A minibinder for an L,D-transpeptidase catalytic domain

A tyrosine, offering both an aromatic face and a hydroxyl group, stood out in the site on the target, the L,D-transpeptidase catalytic domain protein of Prevotella lacticifex. From it ran a helical stretch of nonpolar side chains interspersed with basic ones, against which a 67-residue minibinder was modelled. Every structure and outcome described here was predicted, and none rests on a binding measurement.

Target sequence: MKSVQQFAQKFGYNDDYYIICDFGCRSGLKRFYVYDLNDKERIMASYCMHGSGSGSTETRPQFSNKLGSNASSLGLYALTGIGSRSLRFSIRLQGLDRTNSNAHARGILIHSAGVVSRFNGENKYLPIDGRLSQGCFAIDYITLLRLMAMYKLHGRHKRILLWACYKS

Starting binder: MDKIIKILNNLSEETIDILQDFLEKLDSGKLSKEELEEFISAIQSVDMSEEDKKKLIEFMRELVKEQ

The predicted pose of the binder on its target:
């Protein structure tokens, strides 16, 4: 967290908030979370569906940056806007690492799905038939709403960072 | 400005349920004007200050306009 804040300050990114998605956590845990960097606390948390090209919700995900892979990509992203041509209730992303450099070309977004939103931790994994993404971060509707509000207030001037990792 | 973030972070379970249904309808592209007013009416009934309800309803209407 301190190194992320120093990076954000040095390169002109938002140094108040950042997002982590830890794909090392099983899909039935809240593995997408937002940190307040000043208070050093998690202020939002959501389940997150990974890309279909990364494997089922019950397996360790595989990652790819390739166009058409439908896989999730690890690395640092920046939030760049609200909505896309194909999905208006979403947040646009730019990949900042070699491992996710195609994020914009692939149309990788933060968006939502009903299956994620209605999941209450009742199973070890998100449902397999719950419509895996094509590489986007599919989170619950309420967390997406909160995140869009945060973006409008704090993310337009200095872009908020998201780190997709495999640490757990 | 931070007011809406605080409202969204302190929602009751009742309010969360209403908003989840609203957002699913909005995201589907099938939210009618009548349905929007039904969701707004439901928000007006929750246990929340009148000031906060106004802010939340304004935010809901803004999301619909961005469709």
């Amino acid at each position: 967290m301190k190194s992320v804040q120093q990076f954000a300050q040095k390169f002109g990114y938002n140094d108040d908030y950042y997002i982590i998605c830890d794909f090392g956590c099983r899909s039935g845990l809240k593995r997408f979370y937002v940190y307040d960097l000043n208070d050093k606390e998690r202020i939002m948390a959501s389940y997150c569906m990974h890309g279909s090209g990364s494997g089922s919700t019950e397996t360790r995900p595989q990652f790819s940056n390739k166009l058409g892979s439908n896989a999730s990509s690890l690395g640092l992203y920046a939030l760049t806007g609200i909505g896309s041509r194909s999905l208006r209730f979403s947040i646009r992303l730019q990949g900042l690492d070699r491992t996710n450099s195609n994020a914009h070309a692939r149309g990788i977004l933060i968006h939502s799905a009903g299956v994620v939103s209605r999941f209450n931790g009742e199973n070890k994994y998100l449902p397999i038939d719950g419509r895996l993404s094509q590489g986007c971060f599919a989170i619950d509707y309420i967390t997406l709403l909160r995140l869009m509000a945060m973006y409008k207030l704090h993310g337009r001037h200095k872009r908020i960072l998201l780190w997709a990792c495999y640490k757990s | 400005m931070d007011k809406i973030i605080k409202i969204l972070n302190n929602l009751s379970e009742e309010t969360i349920d209403i908003l989840q249904d609203f957002l699913e309808k909005l995201d589907s592209g099938k939210l009618s004007k009548e349905e929007l007013e039904e969701f707004i009416s439901a928000i007006q009934s929750v246990d929340m200050s009148e000031e906060d309800k106004k802010k939340l309803i304004e935010f809901m209407r803004e999301l619909v306009k961005e469709q």

At the start, the binder's helix 1 laid I5 and L8 against the target between L145 and L153. Helix 2 covered target F89, Y141 and I142, and helix 4 brought F59 to target L145 and A149 and E66 to target K152. This design served as the first lead.

In the first trial, D17K and D27Q were predicted to make the design bind the target better. Both lay in helix 2, where position 17 made no lasting contact with either side chain. D27 had rested on target Y141 and hydrogen-bonded to it. Q27 did the same, but also reached target L87, F89 and S112 and bonded to the backbone of S112. Binder D21 lost its salt bridge to target R118. The longer, neutral amide seemed the likelier source of the gain, although neither change was tested alone. Both were carried forward.

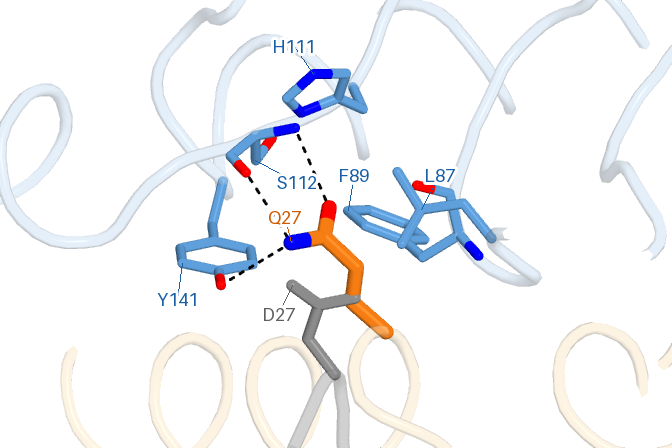
D27Q is shown with the old side chain in gray, the new one in orange, and target L87, F89, H111, S112 and Y141 in blue. The close-ups each come from a single predicted structure, whose polar contacts are dashed; a bond that most other predictions lack is treated as absent in the text.

In the second trial, M1K and E66K made for a far worse predicted binder than the current lead. M1, at the binder's amino terminus, had lain against target K152 and L153, and E66 had formed a salt bridge with that same lysine. Neither new side chain held on to the target. Repulsion between binder K66 and target K152 was a plausible cause, but the lost methionine contacts could have contributed. The pair was discarded.

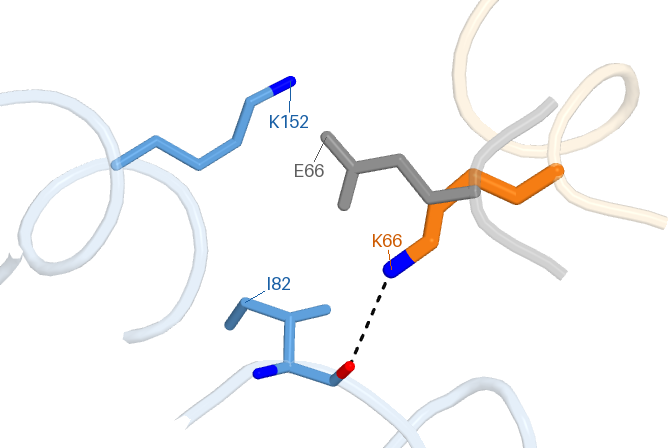
E66K is shown beside target I82 and K152.

Against the current lead, Q20T lost on predicted binding in the third trial. Q20 in helix 2 had packed against target I142, whereas threonine only grazed it and the nearby S117, R118 and Y141. Binder D21 regained its salt bridge, but Q27 traded its bond to the target's S112 backbone for one to the F89 backbone and stopped packing against Y141. The short, branched side chain probably covered this surface less well, and glutamine stayed.

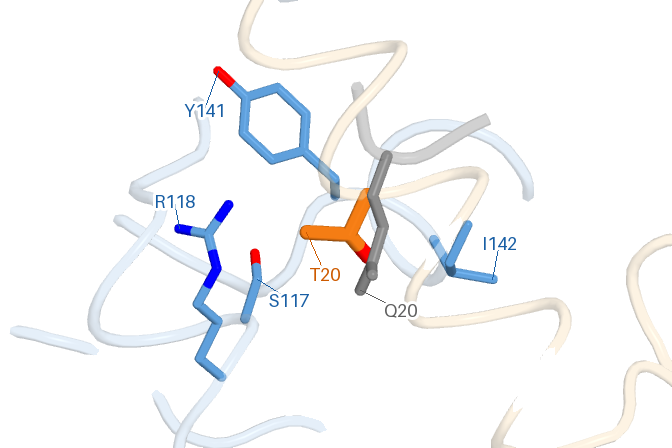
Q20T is shown with target S117, R118, Y141 and I142.

In the fourth trial, E66Q was computed to make the design bind far worse. Glutamine has nearly the shape of glutamate and still hydrogen-bonded to target K152, but it could not form the salt bridge. Binder F59 also lost contact with that lysine, and Q27 moved a hydrogen bond from target Y141 to S112. So large a loss from so conservative a change suggested that the negative charge itself mattered. E66 was retained.

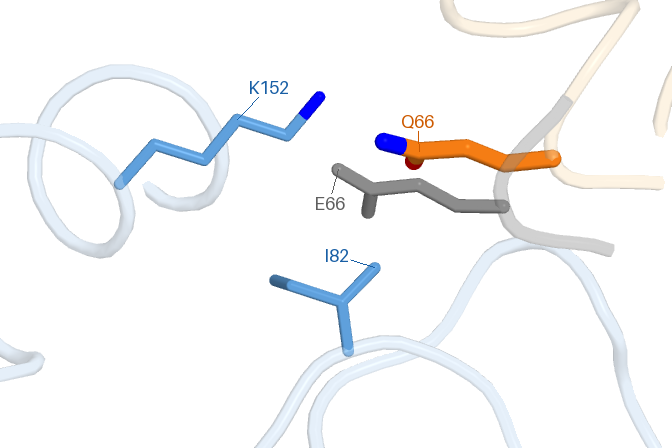
E66Q is shown beside target I82 and K152.

L23A, the fifth trial, made for a better binder in the prediction. Leucine at this helix 2 position had sat against target F89, Y141 and L145, and alanine touched the same residues with only a methyl group. Binder L63 gained contact with target M148, while binder L8 left target L145 and binder Q27 left target Y141. The contacts alone did not explain the gain, though a smaller side chain may have let the helix settle more comfortably. A23 joined the current lead.

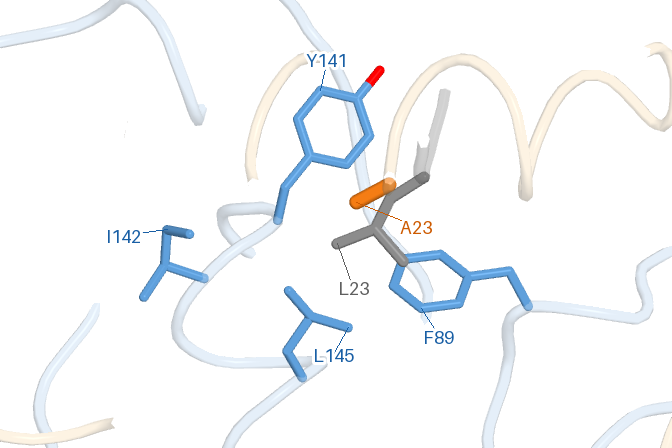
L23A is shown among target F89, Y141, I142 and L145.

In the sixth trial, E24K with F59Y won against the current lead on predicted binding. Position 24 in helix 2 leaned on target Y141 whichever charge it carried. In helix 4, F59 had made nonpolar contact with target L145 and A149. Tyrosine hydrogen-bonded to the backbone of those residues and packed against target A149 and K152, although binder L63 lost its contact with target M148. Adding a hydroxyl while keeping the ring plausibly helped, but its effect could not be separated from the charge reversal. Both changes were kept.

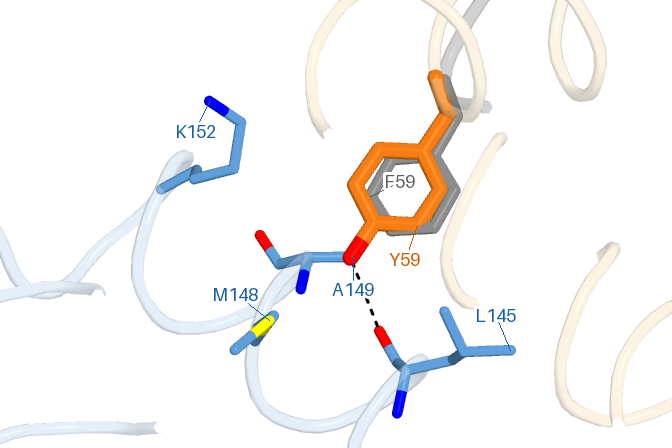
F59Y is shown with target L145, M148, A149 and K152.

In the seventh trial, A23N was predicted to make the design bind far worse. The variant could not be placed reliably on the target, so its contacts were unknown. Alanine had faced target F89, Y141 and L145, and an amide buried among such side chains would probably give up water without finding good replacement hydrogen bonds. Alanine remained.

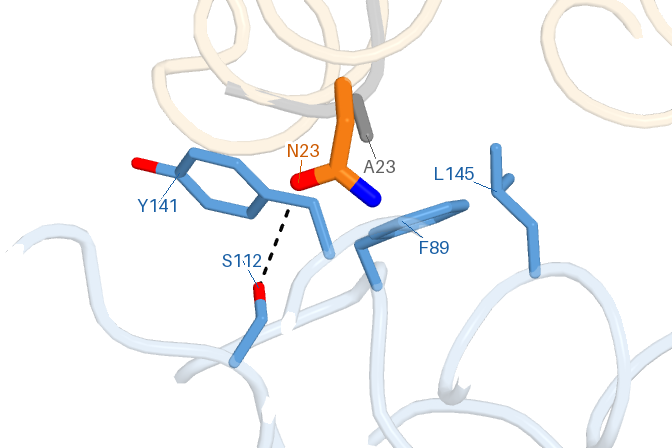
A23N is shown with target F89, S112, Y141 and L145.

Y59V and E66D, together in the eighth trial, made for a far worse modelled binder. Valine lost the tyrosine's backbone hydrogen bonds and its packing against target A149 and K152. E66 had by now paired with both K152 and R156 of the target, and the shorter aspartate reached only K152. Binder E62 lost its own salt bridge to that lysine as well. Helix 4 appeared to need the reach of the larger side chains, though the loss could not be divided between the changes. Neither was adopted.

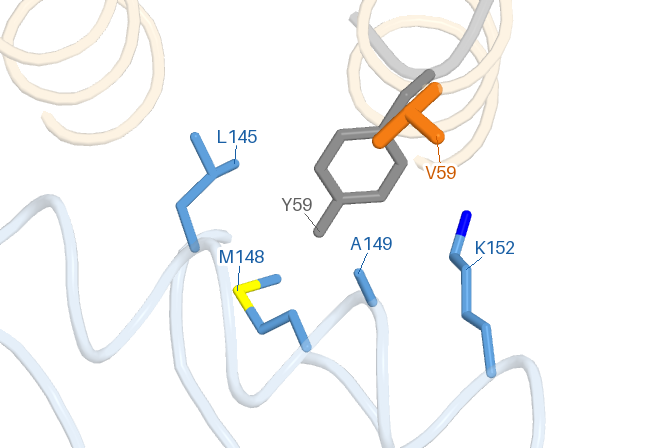
Y59V is shown with target L145, M148, A149 and K152.

In the ninth trial, D2S with N9L beat the current lead on predicted binding. N9 in helix 1 had hydrogen-bonded to target R146. Leucine instead lay against that arginine and extended to I43 and M44 on a target strand. Near the binder's amino terminus, serine gave up the hydrogen bond from D2 to target H154 and only brushed L153 and H154. The added nonpolar coverage may have outweighed these losses and that of the salt bridge from binder E66 to target R156, but the changes were judged only as a pair. Both went forward.

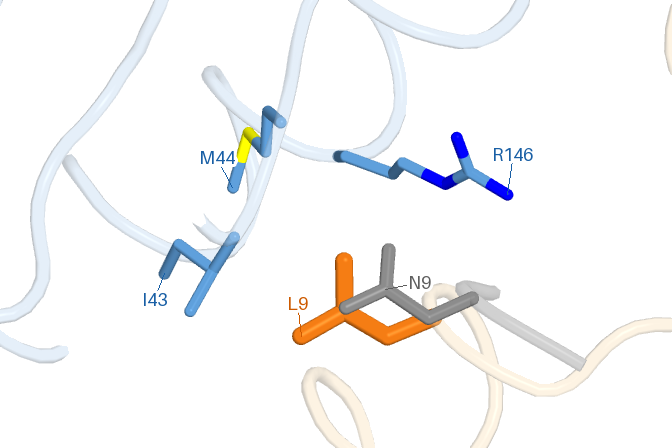
N9L is shown beside target I43, M44 and R146.

In the tenth trial, L19E was computed to make the design bind far worse. L19 in helix 2 had only skimmed target I142 and L145, while glutamate packed against I142 and formed a salt bridge with target R146. Elsewhere some contacts formed, but binder L9, I16 and A23 lost their packing against target R146, I142 and F89, respectively. A charge in this largely nonpolar setting probably cost more, in lost hydration and disturbed packing, than the ion pair repaid. Leucine stayed.

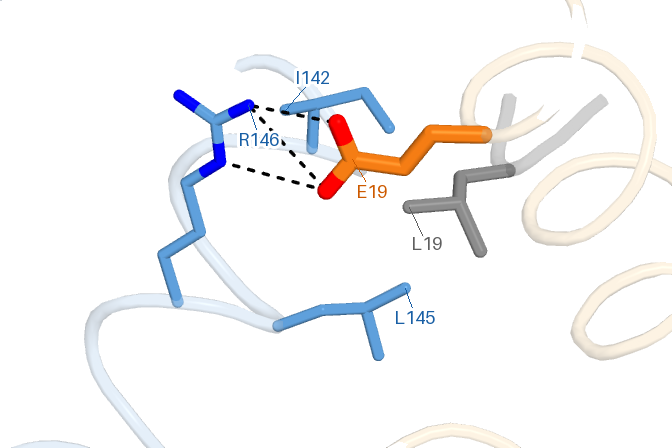
L19E is shown with target I142, L145 and R146.

I5L and K55I, in the eleventh trial, made for an essentially unchanged binder by prediction. I5 in helix 1 had touched target A149, M150 and L153, and leucine shifted to R146 and M150. Binder S2 and I4 took up the vacated contacts, which may have evened the balance. Position 55 in helix 4 had no persistent contact before or after. The current lead stood.

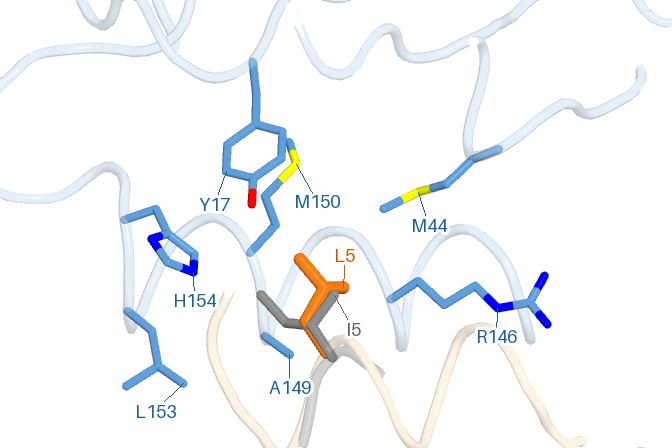
I5L is shown with target R146, A149, M150 and L153 among its neighbours.

In the twelfth trial, I5L with Q20E roughly tied with the current lead on predicted binding. Of the isoleucine's partners, leucine kept only target M150, and E20 touched target I142 more lightly than glutamine had. Binder S2 gained packing against target L153 and hydrogen bonding to H154, perhaps in compensation. Neither change was kept.

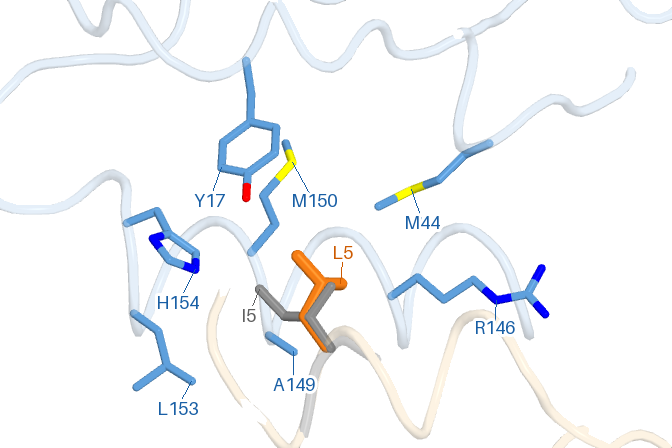
I5L is shown amid target residues including M44, A149, M150 and H154.

In the thirteenth trial, I4L and Q20E were predicted to make the design bind much as before. I4 in helix 1 had scarcely reached target L153, whereas leucine rested on both A149 and L153. E20 packed against target I142 as glutamine had, and binder E62 stopped packing against target K152. Together with the threonine result, the ties involving Q20E suggested that length mattered more than charge at position 20, although glutamate was never tried alone. The current lead was retained.

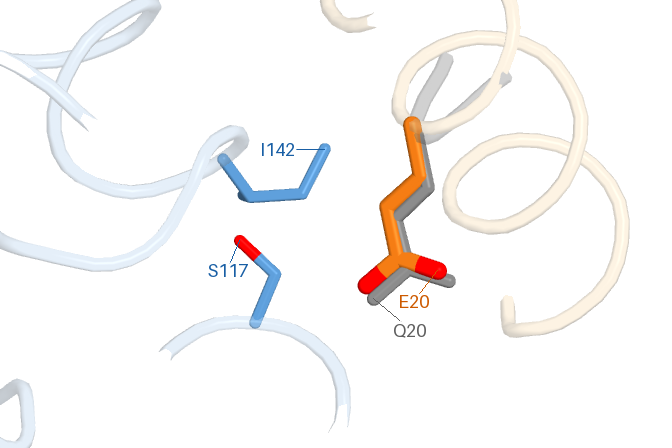
Q20E is shown beside target S117 and I142.

K33E, the fourteenth trial, made for a binder of about the same computed strength. Neither lysine nor glutamate at this helix 3 position engaged the target, which probably explained why even a reversal of charge had little effect. The change was not carried forward.

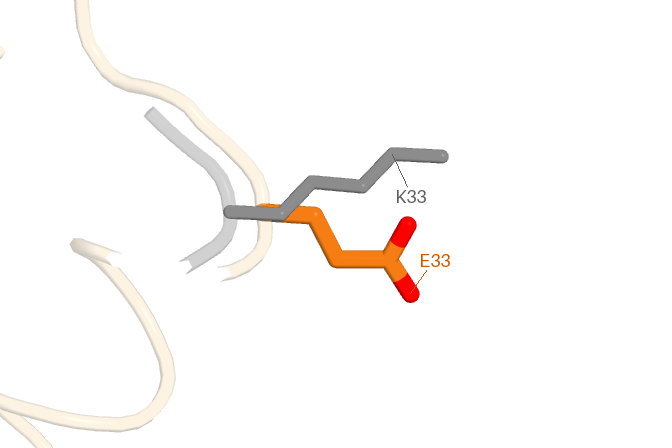
K33E is shown with no target residue near enough to be drawn.

In the fifteenth trial, L19A with A23L lost heavily to the current lead on predicted binding. No dependable arrangement of the complex emerged, so no new contacts could be read. The changes moved bulk along helix 2, away from the edge of target I142 and L145 and into the spot facing F89, Y141 and L145. Earlier designs had docked with L23, so its return was unlikely to be the whole explanation, and removing L19 may have weakened the support for the helix. The pair was rejected.

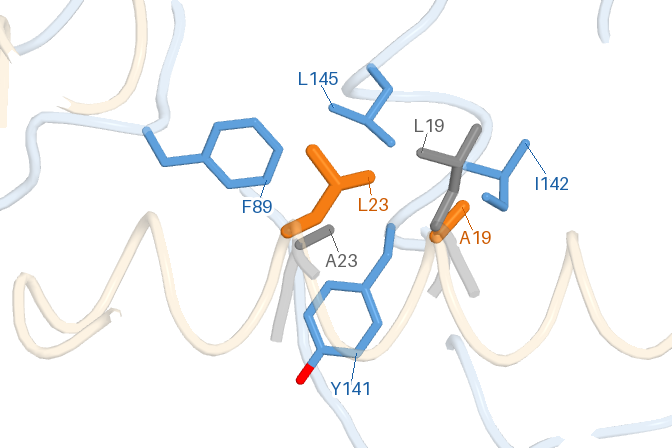
A23L and L19A are shown with target F89, Y141, I142 and L145, the variant being laid onto the earlier design's pose.

In the sixteenth trial, S2N and Q27S were predicted to make little difference to binding. Asparagine rested on target L153, which S2 had only brushed. S27 lost the glutamine's hydrogen bonds to target S112 and made only glancing contact with L87, F89, S112 and Y141. A gain at one position may have offset a loss at the other, or the glutamine's bonds may have been worth little by this stage. Neither change was adopted.

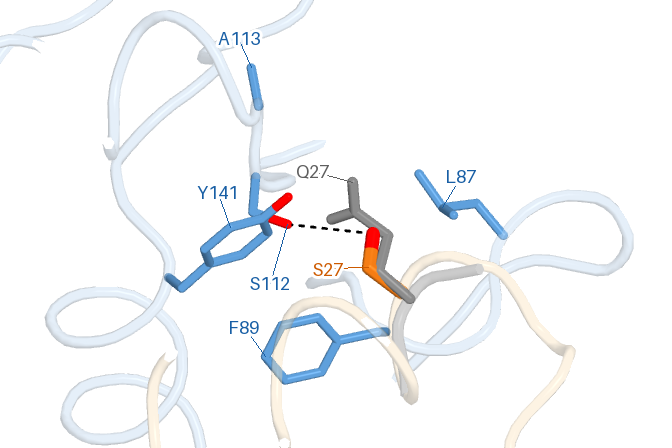
Q27S is shown with target L87, F89, S112, A113 and Y141.

The best design overall was therefore the one from the ninth trial, carrying D2S, N9L, D17K, L23A, E24K, D27Q and F59Y. It was predicted to bind far better than the starting design, and its interface was modelled with confidence.

Final binder: MSKIIKILLNLSEETIKILQDFAKKLQSGKLSKEELEEFISAIQSVDMSEEDKKKLIEYMRELVKEQ

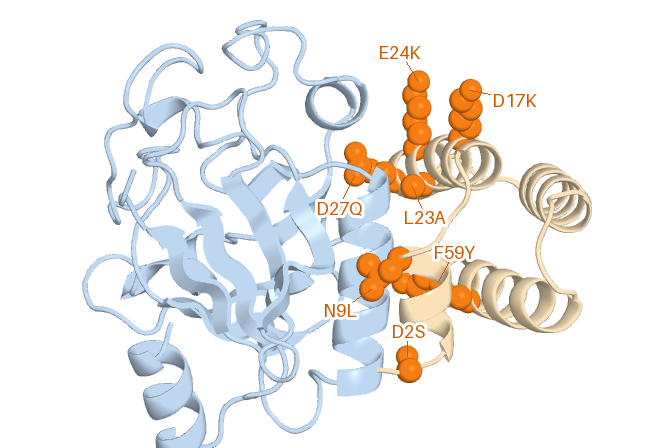
The whole final complex is shown with the target in pale blue, the binder in pale orange, and the side chains that differ from the start as orange spheres.

Against this target, the predictions favored a close nonpolar fit bordered by long polar side chains. In the binder's helix 2, this meant alanine at 23 facing target F89, Y141 and L145, leucine at 19, and I16 and a side chain of glutamine's length at 20 over target I142. Helix 1 did well with aliphatic residues at 5, 8 and 9, spanning the target helix and reaching I43 and M44. Helix 4 did best with tyrosine at 59, bonded to the target backbone, and glutamate at 66, which joined binder E62 in pairing with target K152. Glutamine at 27 suited target S112 but appeared replaceable, and binder positions 33 and 55 seemed permissive. The predictions disfavored an amide or added bulk at 23, a negative charge at 19, threonine at 20, loss of the negative charge at 66, and shortening 59 and 66 together.